# Designing a nanobody against a Zobellviridae winged helix-turn-helix protein

The target is a winged helix-turn-helix DNA-binding domain protein from unclassified Zobellviridae.

Target sequence: MRVDKADKEWRAFHVWTSHMKKGSKTYSILWDLFCSRGRPVSLALLAHVHCTTKGSVSRLITQMARREQIVVRRSGGDKMRAYTLIEMGGMTWR

Starting nanobody, numbered sequentially along its chain: QVQLQESGGGLVQAGGSLRLSCAASGTIFSIGVTGWYRQAPGKERELVAGIFSDGGTFYADSVKGRFTISRDNAKNTVYLQMNSLKPEDTAVYYCAVSPPYLNRDYGGNEYWGQGTQVTVSS

The two are predicted to dock like this:
Amino acid sequence: MRVDKADKEWRAFHVWTSHMKKGSKTYSILWDLFCSRGRPVSLALLAHVHCTTKGSVSRLITQMARREQIVVRRSGGDKMRAYTLIEMGGMTWR
Amino acid sequence: QVQLQESGGGLVQAGGSLRLSCAASGTIFSIGVTGWYRQAPGKERELVAGIFSDGGTFYADSVKGRFTISRDNAKNTVYLQMNSLKPEDTAVYYCAVSPPYLNRDYGGNEYWGQGTQVTVSS
Repeated sequence: MRVDKADKEWRAFHVWTSHMKKGSKTYSILWDLFCSRGRPVSLALLAHVHCTTKGSVSRLITQMARREQIVVRRSGGDKMRAYTLIEMGGMTWR
Repeated sequence: QVQLQESGGGLVQAGGSLRLSCAASGTIFSIGVTGWYRQAPGKERELVAGIFSDGGTFYADSVKGRFTISRDNAKNTVYLQMNSLKPEDTAVYYCAVSPPYLNRDYGGNEYWGQGTQVTVSS
């Protein structure tokens, strides 16, 4: 039986966010990464939209990656830093 | 301001089919994640089916193979084709859109329709 890729992605997101408070900064940033469907998301844009600093966003993303909740790819230089969500809960978004 | 309007509900015999529609007042379905949810009396609201902005679809196990979500971007409408209906499918059905927070026009909001009743008689 072939498993639908989008179905697996949704299930992974739902499972891994089940303990998060909806509307929290962590949840909201993760939602933005998830909705980008594997495309890079600007660190500066995330910080701006979520009314916080680039450092704060970067720490949140790094913390999620360290806890094996997500796999992200960093791209760009310091001024143009972006993040791409690659995997959540063992599922690859590519 | 985005408004969502469900239609297509009604009374149907078990084994029958219905097609629900969710019309939006804007181009929101190509931006966010759209879902159909249902709530039966005394039960929690549950996801039935969803469609990503890029067209990928996902379904609750209870409806997989029987229900199909689709989107017509030109009409700003999302559909739920419901086949092989069972009495346990009886519920109020809601459509909802959750855009990314990055989208400055719609971000930070969930948009819900008012609901449409589906009743499946045995």

All structures here are computed, so every effect on binding is a prediction rather than a measurement.

## Round 1: F58L

What happens when F58, in the binder's CDR2, becomes leucine?

Prediction: F58L scores below the parent, here the starting design. Leucine lies against target D7 and W10 as phenylalanine does, but binder Y59 loses its backbone hydrogen bond to D7. The flat ring may seat this stretch better than a branched side chain. F58 stays.

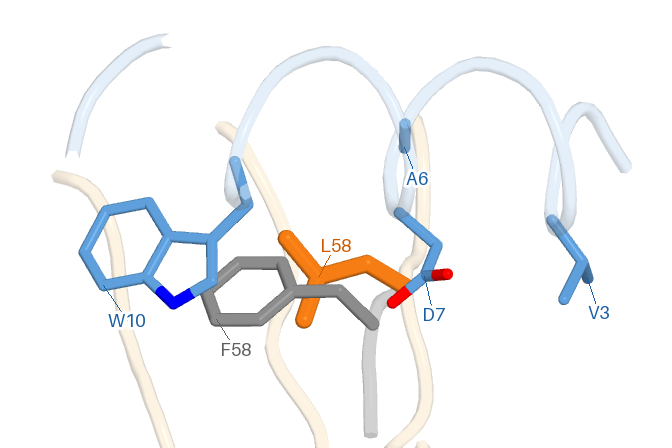
F58L beside target D7 and W10, with the old side chain gray, the new one orange and target residues blue. These views use one predicted model apiece and draw its polar contacts as dashes; only those that persist from model to model count as bonds in the text.

## Round 2: Y101M

How does methionine fare in place of Y101 in CDR3?

Prediction: It scores below the parent. Tyrosine spans target S28, W31, D32 and H50, whereas methionine rests on V49 and H50, keeping the backbone hydrogen bond to D32. Binder P99 also loses its backbone bond to target W31, suggesting that the broad ring helps position the loop. Y101 is retained.

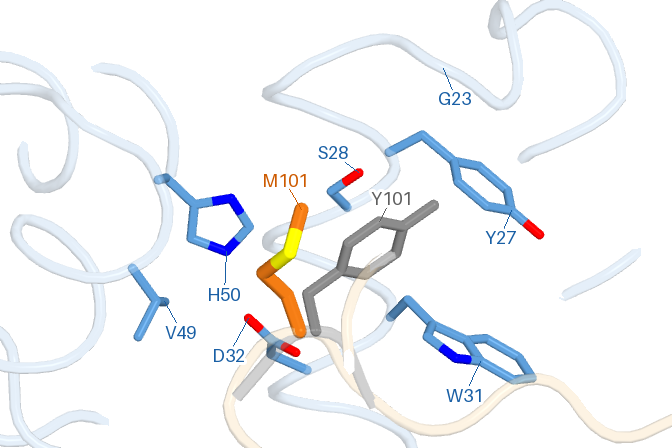
Y101M among target S28, W31, D32, V49 and H50.

## Round 3: S98Q

What follows from lengthening S98, in CDR3, to glutamine?

Prediction: S98Q scores above the parent and is carried forward. Both residues touch target W31, so the contacts alone do not explain the gain. Glutamine's longer side chain may cover the tryptophan ring more fully.

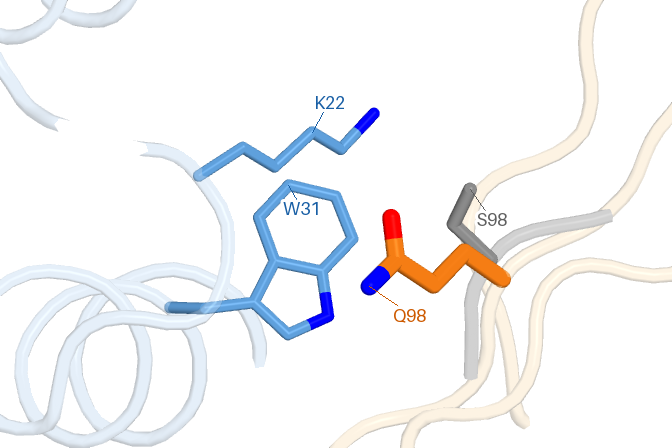
S98Q with target K22 and W31.

## Round 4: L102Q

Suppose L102 in CDR3 becomes glutamine: where does the design land?

Prediction: It scores far below the parent. Leucine makes a backbone hydrogen bond to target D32 and nestles against D32, V41, L45 and L46. With glutamine, the binder cannot be placed reliably on the target. A plausible reason is that this largely nonpolar patch offers an amide little in return for shedding water. The change is dropped.

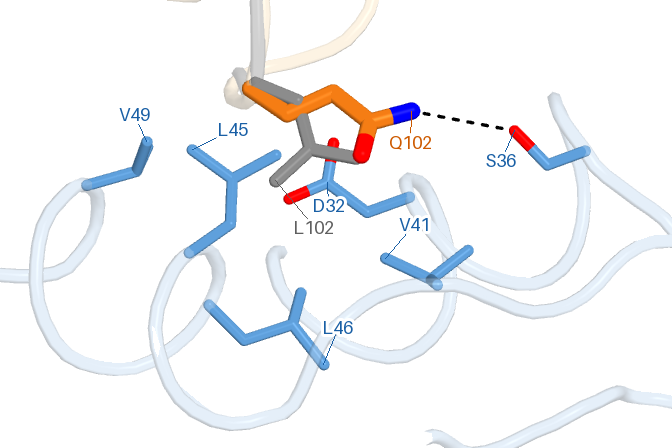
L102Q with target D32, V41, L45 and L46.

## Round 5: V33F

What does phenylalanine do in place of V33 in CDR1?

Prediction: The variant scores below the parent, so valine stays. Valine touches target W31; phenylalanine reaches W10 as well, and binder F58 gains contact with target R11. These additions do not account for the decline, though a ring might crowd the space by the two tryptophans. More contact need not mean a better fit.

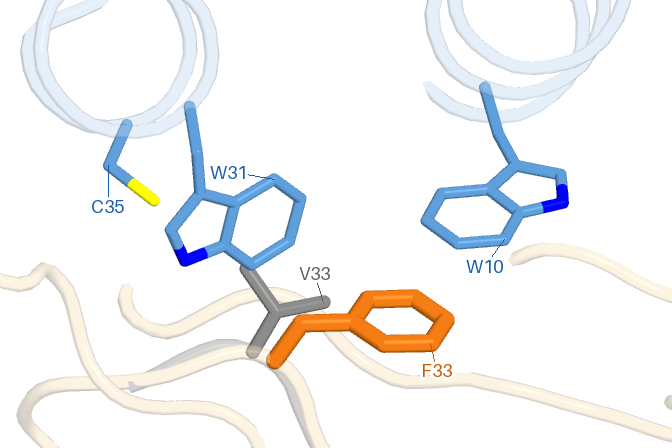
V33F near target W10, W31 and C35.

## Round 6: T57R

How does the design respond to arginine at T57 in CDR2?

Prediction: T57R scores about level with the parent and is not adopted. Threonine only grazes target D4, A6 and D7, and arginine only grazes A6 and D7. The new positive charge forms no salt bridge, despite the acidic residues nearby.

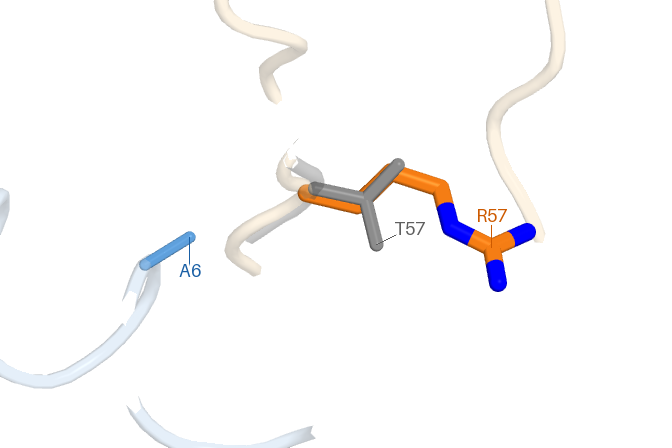
T57R beside target A6.

## Round 7: F58Y

What comes of adding a hydroxyl to binder F58, making it tyrosine?

Prediction: This change scores below the parent. The ring still meets target D7 and W10, and binder F52 picks up target E9. However, binder D54 no longer rests against target R37, and binder Y59 loses its backbone bond to D7, as it does with leucine. Accommodating the hydroxyl may nudge CDR2 out of place. F58 remains.

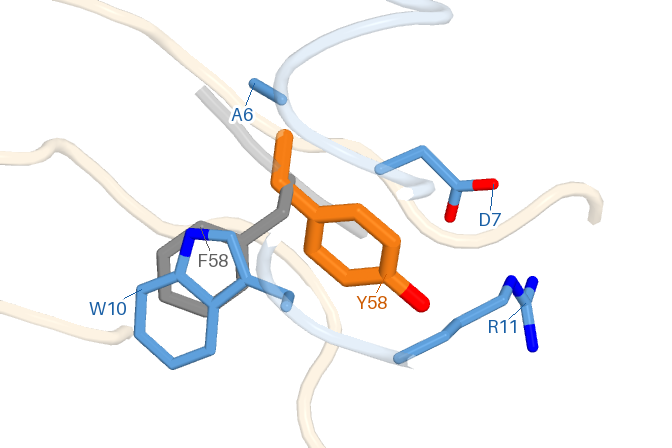
F58Y with target A6, D7, W10 and R11.

## Round 8: G56F

What if G56 in CDR2 becomes phenylalanine?

Prediction: G56F scores below the parent and is set aside. Glycine hardly reaches target A6, while the new ring leans on target R37. In exchange, binder F52 loses target W10, binder L102 loses target V41, and binder Y59 loses its backbone bond to target R11. The local gain seems to disturb the wider fit.

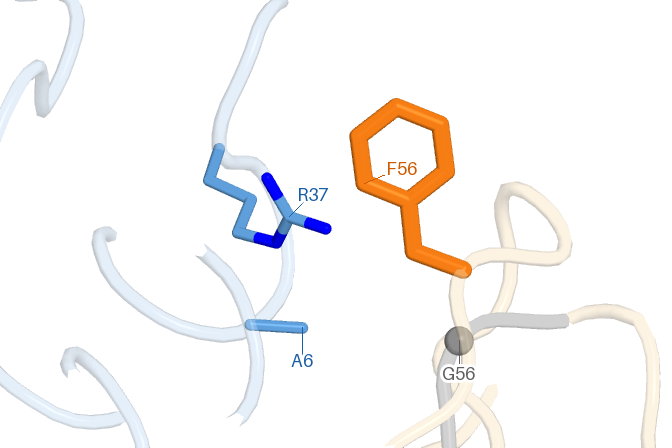
G56F near target A6 and R37.

## Round 9: L102Y

Where does tyrosine at binder L102 leave the design?

Prediction: L102Y scores above the parent. Tyrosine keeps the backbone bond to target D32 and the packing against D32 and L45, and trades V41 and L46 for a hydrogen bond to target S36. Binder D54 loses its packing and salt bridge with target R37, and binder Y59 its backbone bond to target R11. A nonpolar ring with a polar tip apparently suits this site enough to outweigh those losses. The parent now carries S98Q and L102Y.

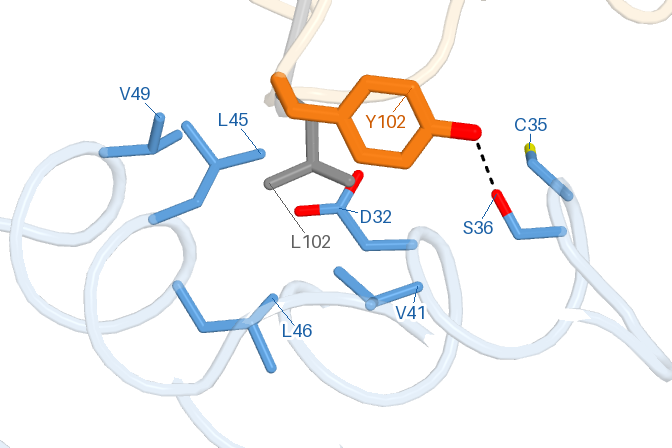
L102Y among target D32, S36, V41, L45 and L46.

## Round 10: F52L

How does leucine compare with F52 in CDR2?

Prediction: Leucine scores below the parent. Phenylalanine bridges target A6, E9, W10 and F34, whereas leucine reaches only A6. Binder D54 regains its salt bridge with target R37, but that evidently does not make up for losing the aromatic neighbors. F52 is kept.

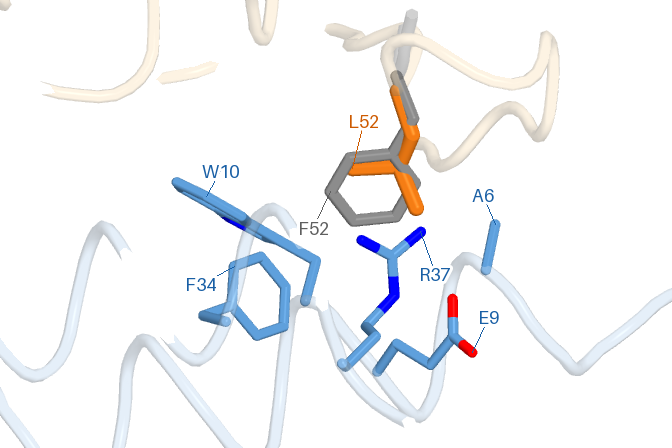
F52L with target A6, E9, W10, F34 and R37.

## Round 11: F58V

What is the effect of valine at binder F58?

Prediction: F58V scores far below the parent and is discarded. Valine still touches target D7 and W10. Elsewhere, binder Y101 loses a hydrogen bond that the parent makes to target S28, while the D54 salt bridge to target R37 returns. The contacts do not fully explain so large a fall; a short, branched side chain probably covers W10 less well.

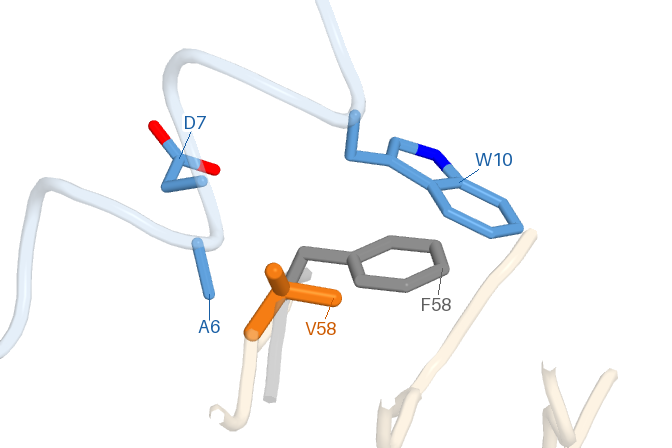
F58V beside target A6, D7 and W10.

## Round 12: Y102A

What happens when binder Y102 becomes alanine?

Prediction: The design scores far below the parent. Alanine retains the backbone bond to target D32 and still touches D32 and L45, but cannot hydrogen-bond to S36. Binder F52 also loses target E9, and binder Y101 its bond to target S28. Ring and hydroxyl vanish together here, so either could matter. Y102 stays.

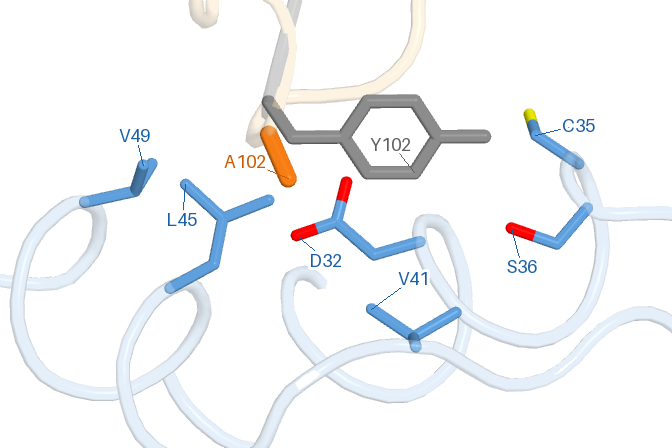
Y102A with target D32, S36 and L45.

## Round 13: Y102F

And if binder Y102 becomes phenylalanine?

Prediction: Y102F also scores far below the parent, which stands. The ring lies against target D32, V41 and L45, and the backbone bond survives, but the bond to S36 is gone and binder F52 loses target E9. Restored links from binder D54 to target R37 and binder Y59 to target R11 do not compensate. Only the hydroxyl has been removed, which points to its bond with S36 as a main source of tyrosine's advantage.

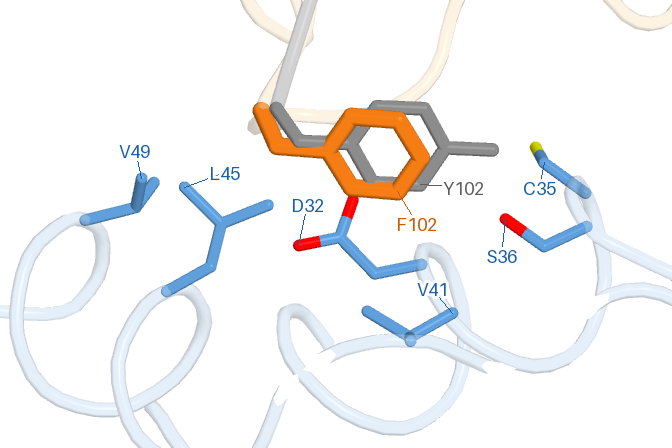
Y102F among target D32, S36, V41 and L45.

## Round 14: Y102K

How does lysine fare in place of binder Y102?

Prediction: It scores far below the parent and is not kept. No dependable arrangement of the complex emerges, so its contacts are unknown. Lysine can donate hydrogen bonds and might be drawn to target D32, but a flexible, charged chain is probably a poor substitute for a ring beside nonpolar L45.

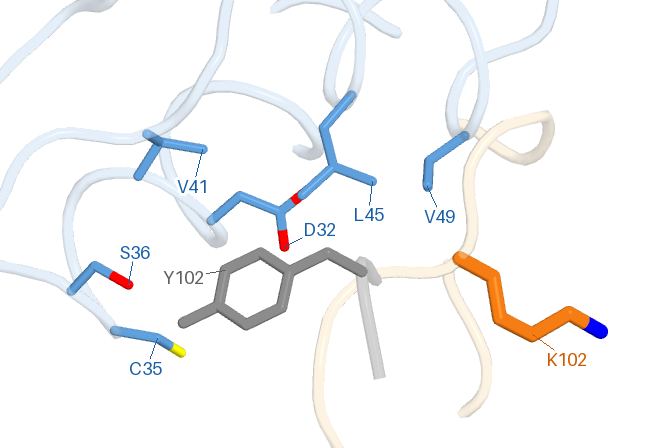
Y102K superimposed on the parent's pose, with target D32, S36, V41 and L45.

## Round 15: T57G

What results from replacing binder T57 with glycine?

Prediction: The variant scores roughly even with the parent, and threonine stays. Threonine skims target A6 and D7; glycine skims those and V3, while binder F58 gains contact with A6. Since neither arginine nor glycine makes much difference, this side chain seems to contribute little.

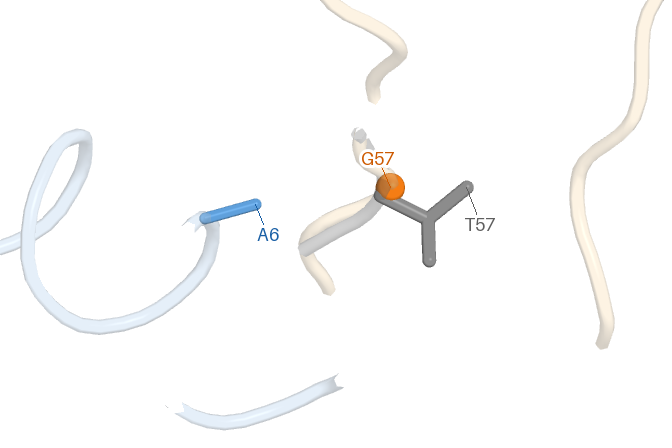
T57G next to target A6.

## Round 16: Y101M

What does methionine at binder Y101 do now that the parent has Q98 and Y102?

Prediction: Here Y101M scores far below the parent. Methionine again settles on target V49 and H50 and keeps its backbone bond to D32, giving up packing against S28, W31 and D32 and the hydrogen bond to S28. Neighboring binder Y102 gains target V49 but loses its own backbone bond to D32. In both backgrounds, then, the ring appears to support the loop around it. Y101 is retained.

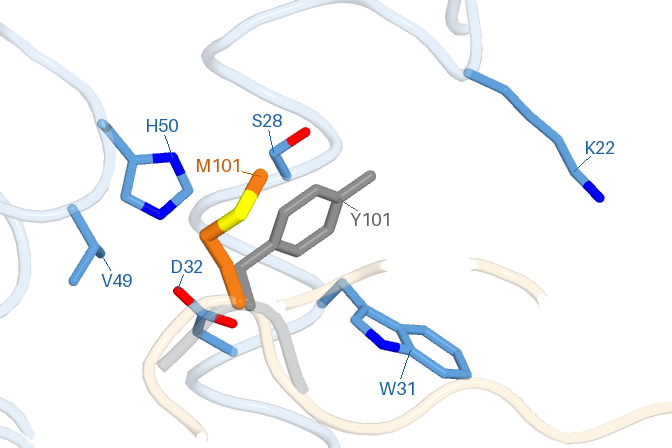
Y101M with target S28, W31, D32, V49 and H50.

## Round 17: F58M

Where does methionine at binder F58 put the design?

Prediction: F58M scores far below the parent and is dropped. Methionine still meets target D7 and W10, but the binder shifts on the target, and its framework K64 loses a salt bridge with D7. A flexible chain may not hold the orientation that the rigid ring does.

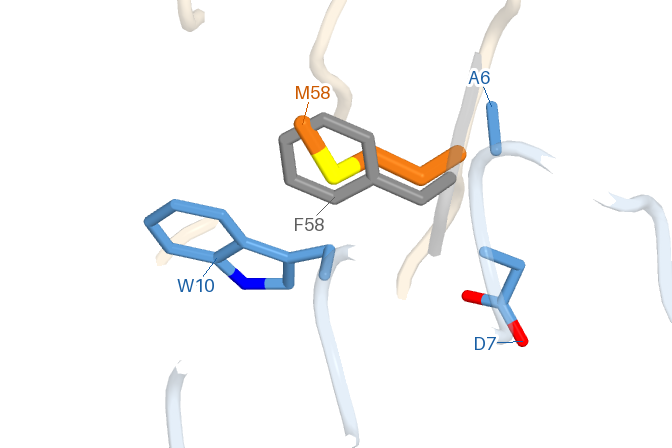
F58M beside target A6, D7 and W10.

## The resulting design

The best design carries S98Q and L102Y. It scores far above the starting nanobody, and its interface is predicted with confidence.

Final sequence: QVQLQESGGGLVQAGGSLRLSCAASGTIFSIGVTGWYRQAPGKERELVAGIFSDGGTFYADSVKGRFTISRDNAKNTVYLQMNSLKPEDTAVYYCAVQPPYYNRDYGGNEYWGQGTQVTVSS

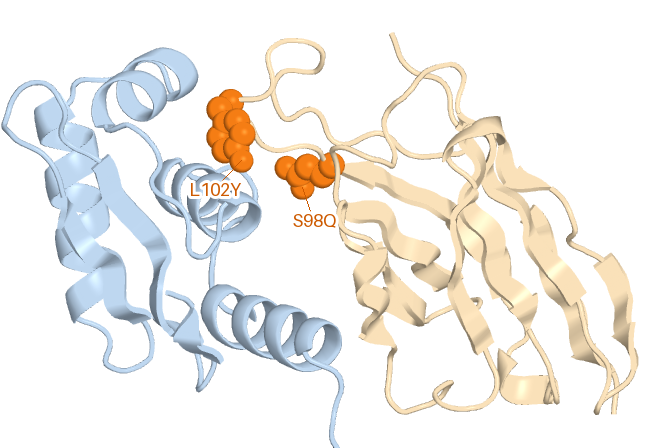
The whole final complex, with the target pale blue, the binder pale orange and the side chains from S98Q and L102Y as orange spheres.

## What does this target want from a binder?

In CDR3, the predictions favor adjacent tyrosines, each with a backbone hydrogen bond to target D32. Binder Y101 spreads across target S28, W31, D32 and H50 and bonds to S28, while Y102 rests on target L45 and bonds to S36. Beside target W31, they favor glutamine over serine at binder position 98 and valine over phenylalanine at 33.

In CDR2, they favor phenylalanine at both 52 and 58, against target W10. At 58, leucine, valine, methionine and tyrosine all touch the same target residues and still fall short. The modelled interface also keeps salt bridges from binder D61, K64 and E110 to target R11, D7 and K22, respectively, though no round changes those residues. Binder position 57 appears tolerant.

The predictions argue against replacing the binder's rings at 52, 58 and 101, adding a bulky ring at 33 or 56, and putting glutamine, lysine, alanine or phenylalanine at 102. Overall, they favor well-fitted aromatic side chains, with a hydroxyl where the target offers it a partner.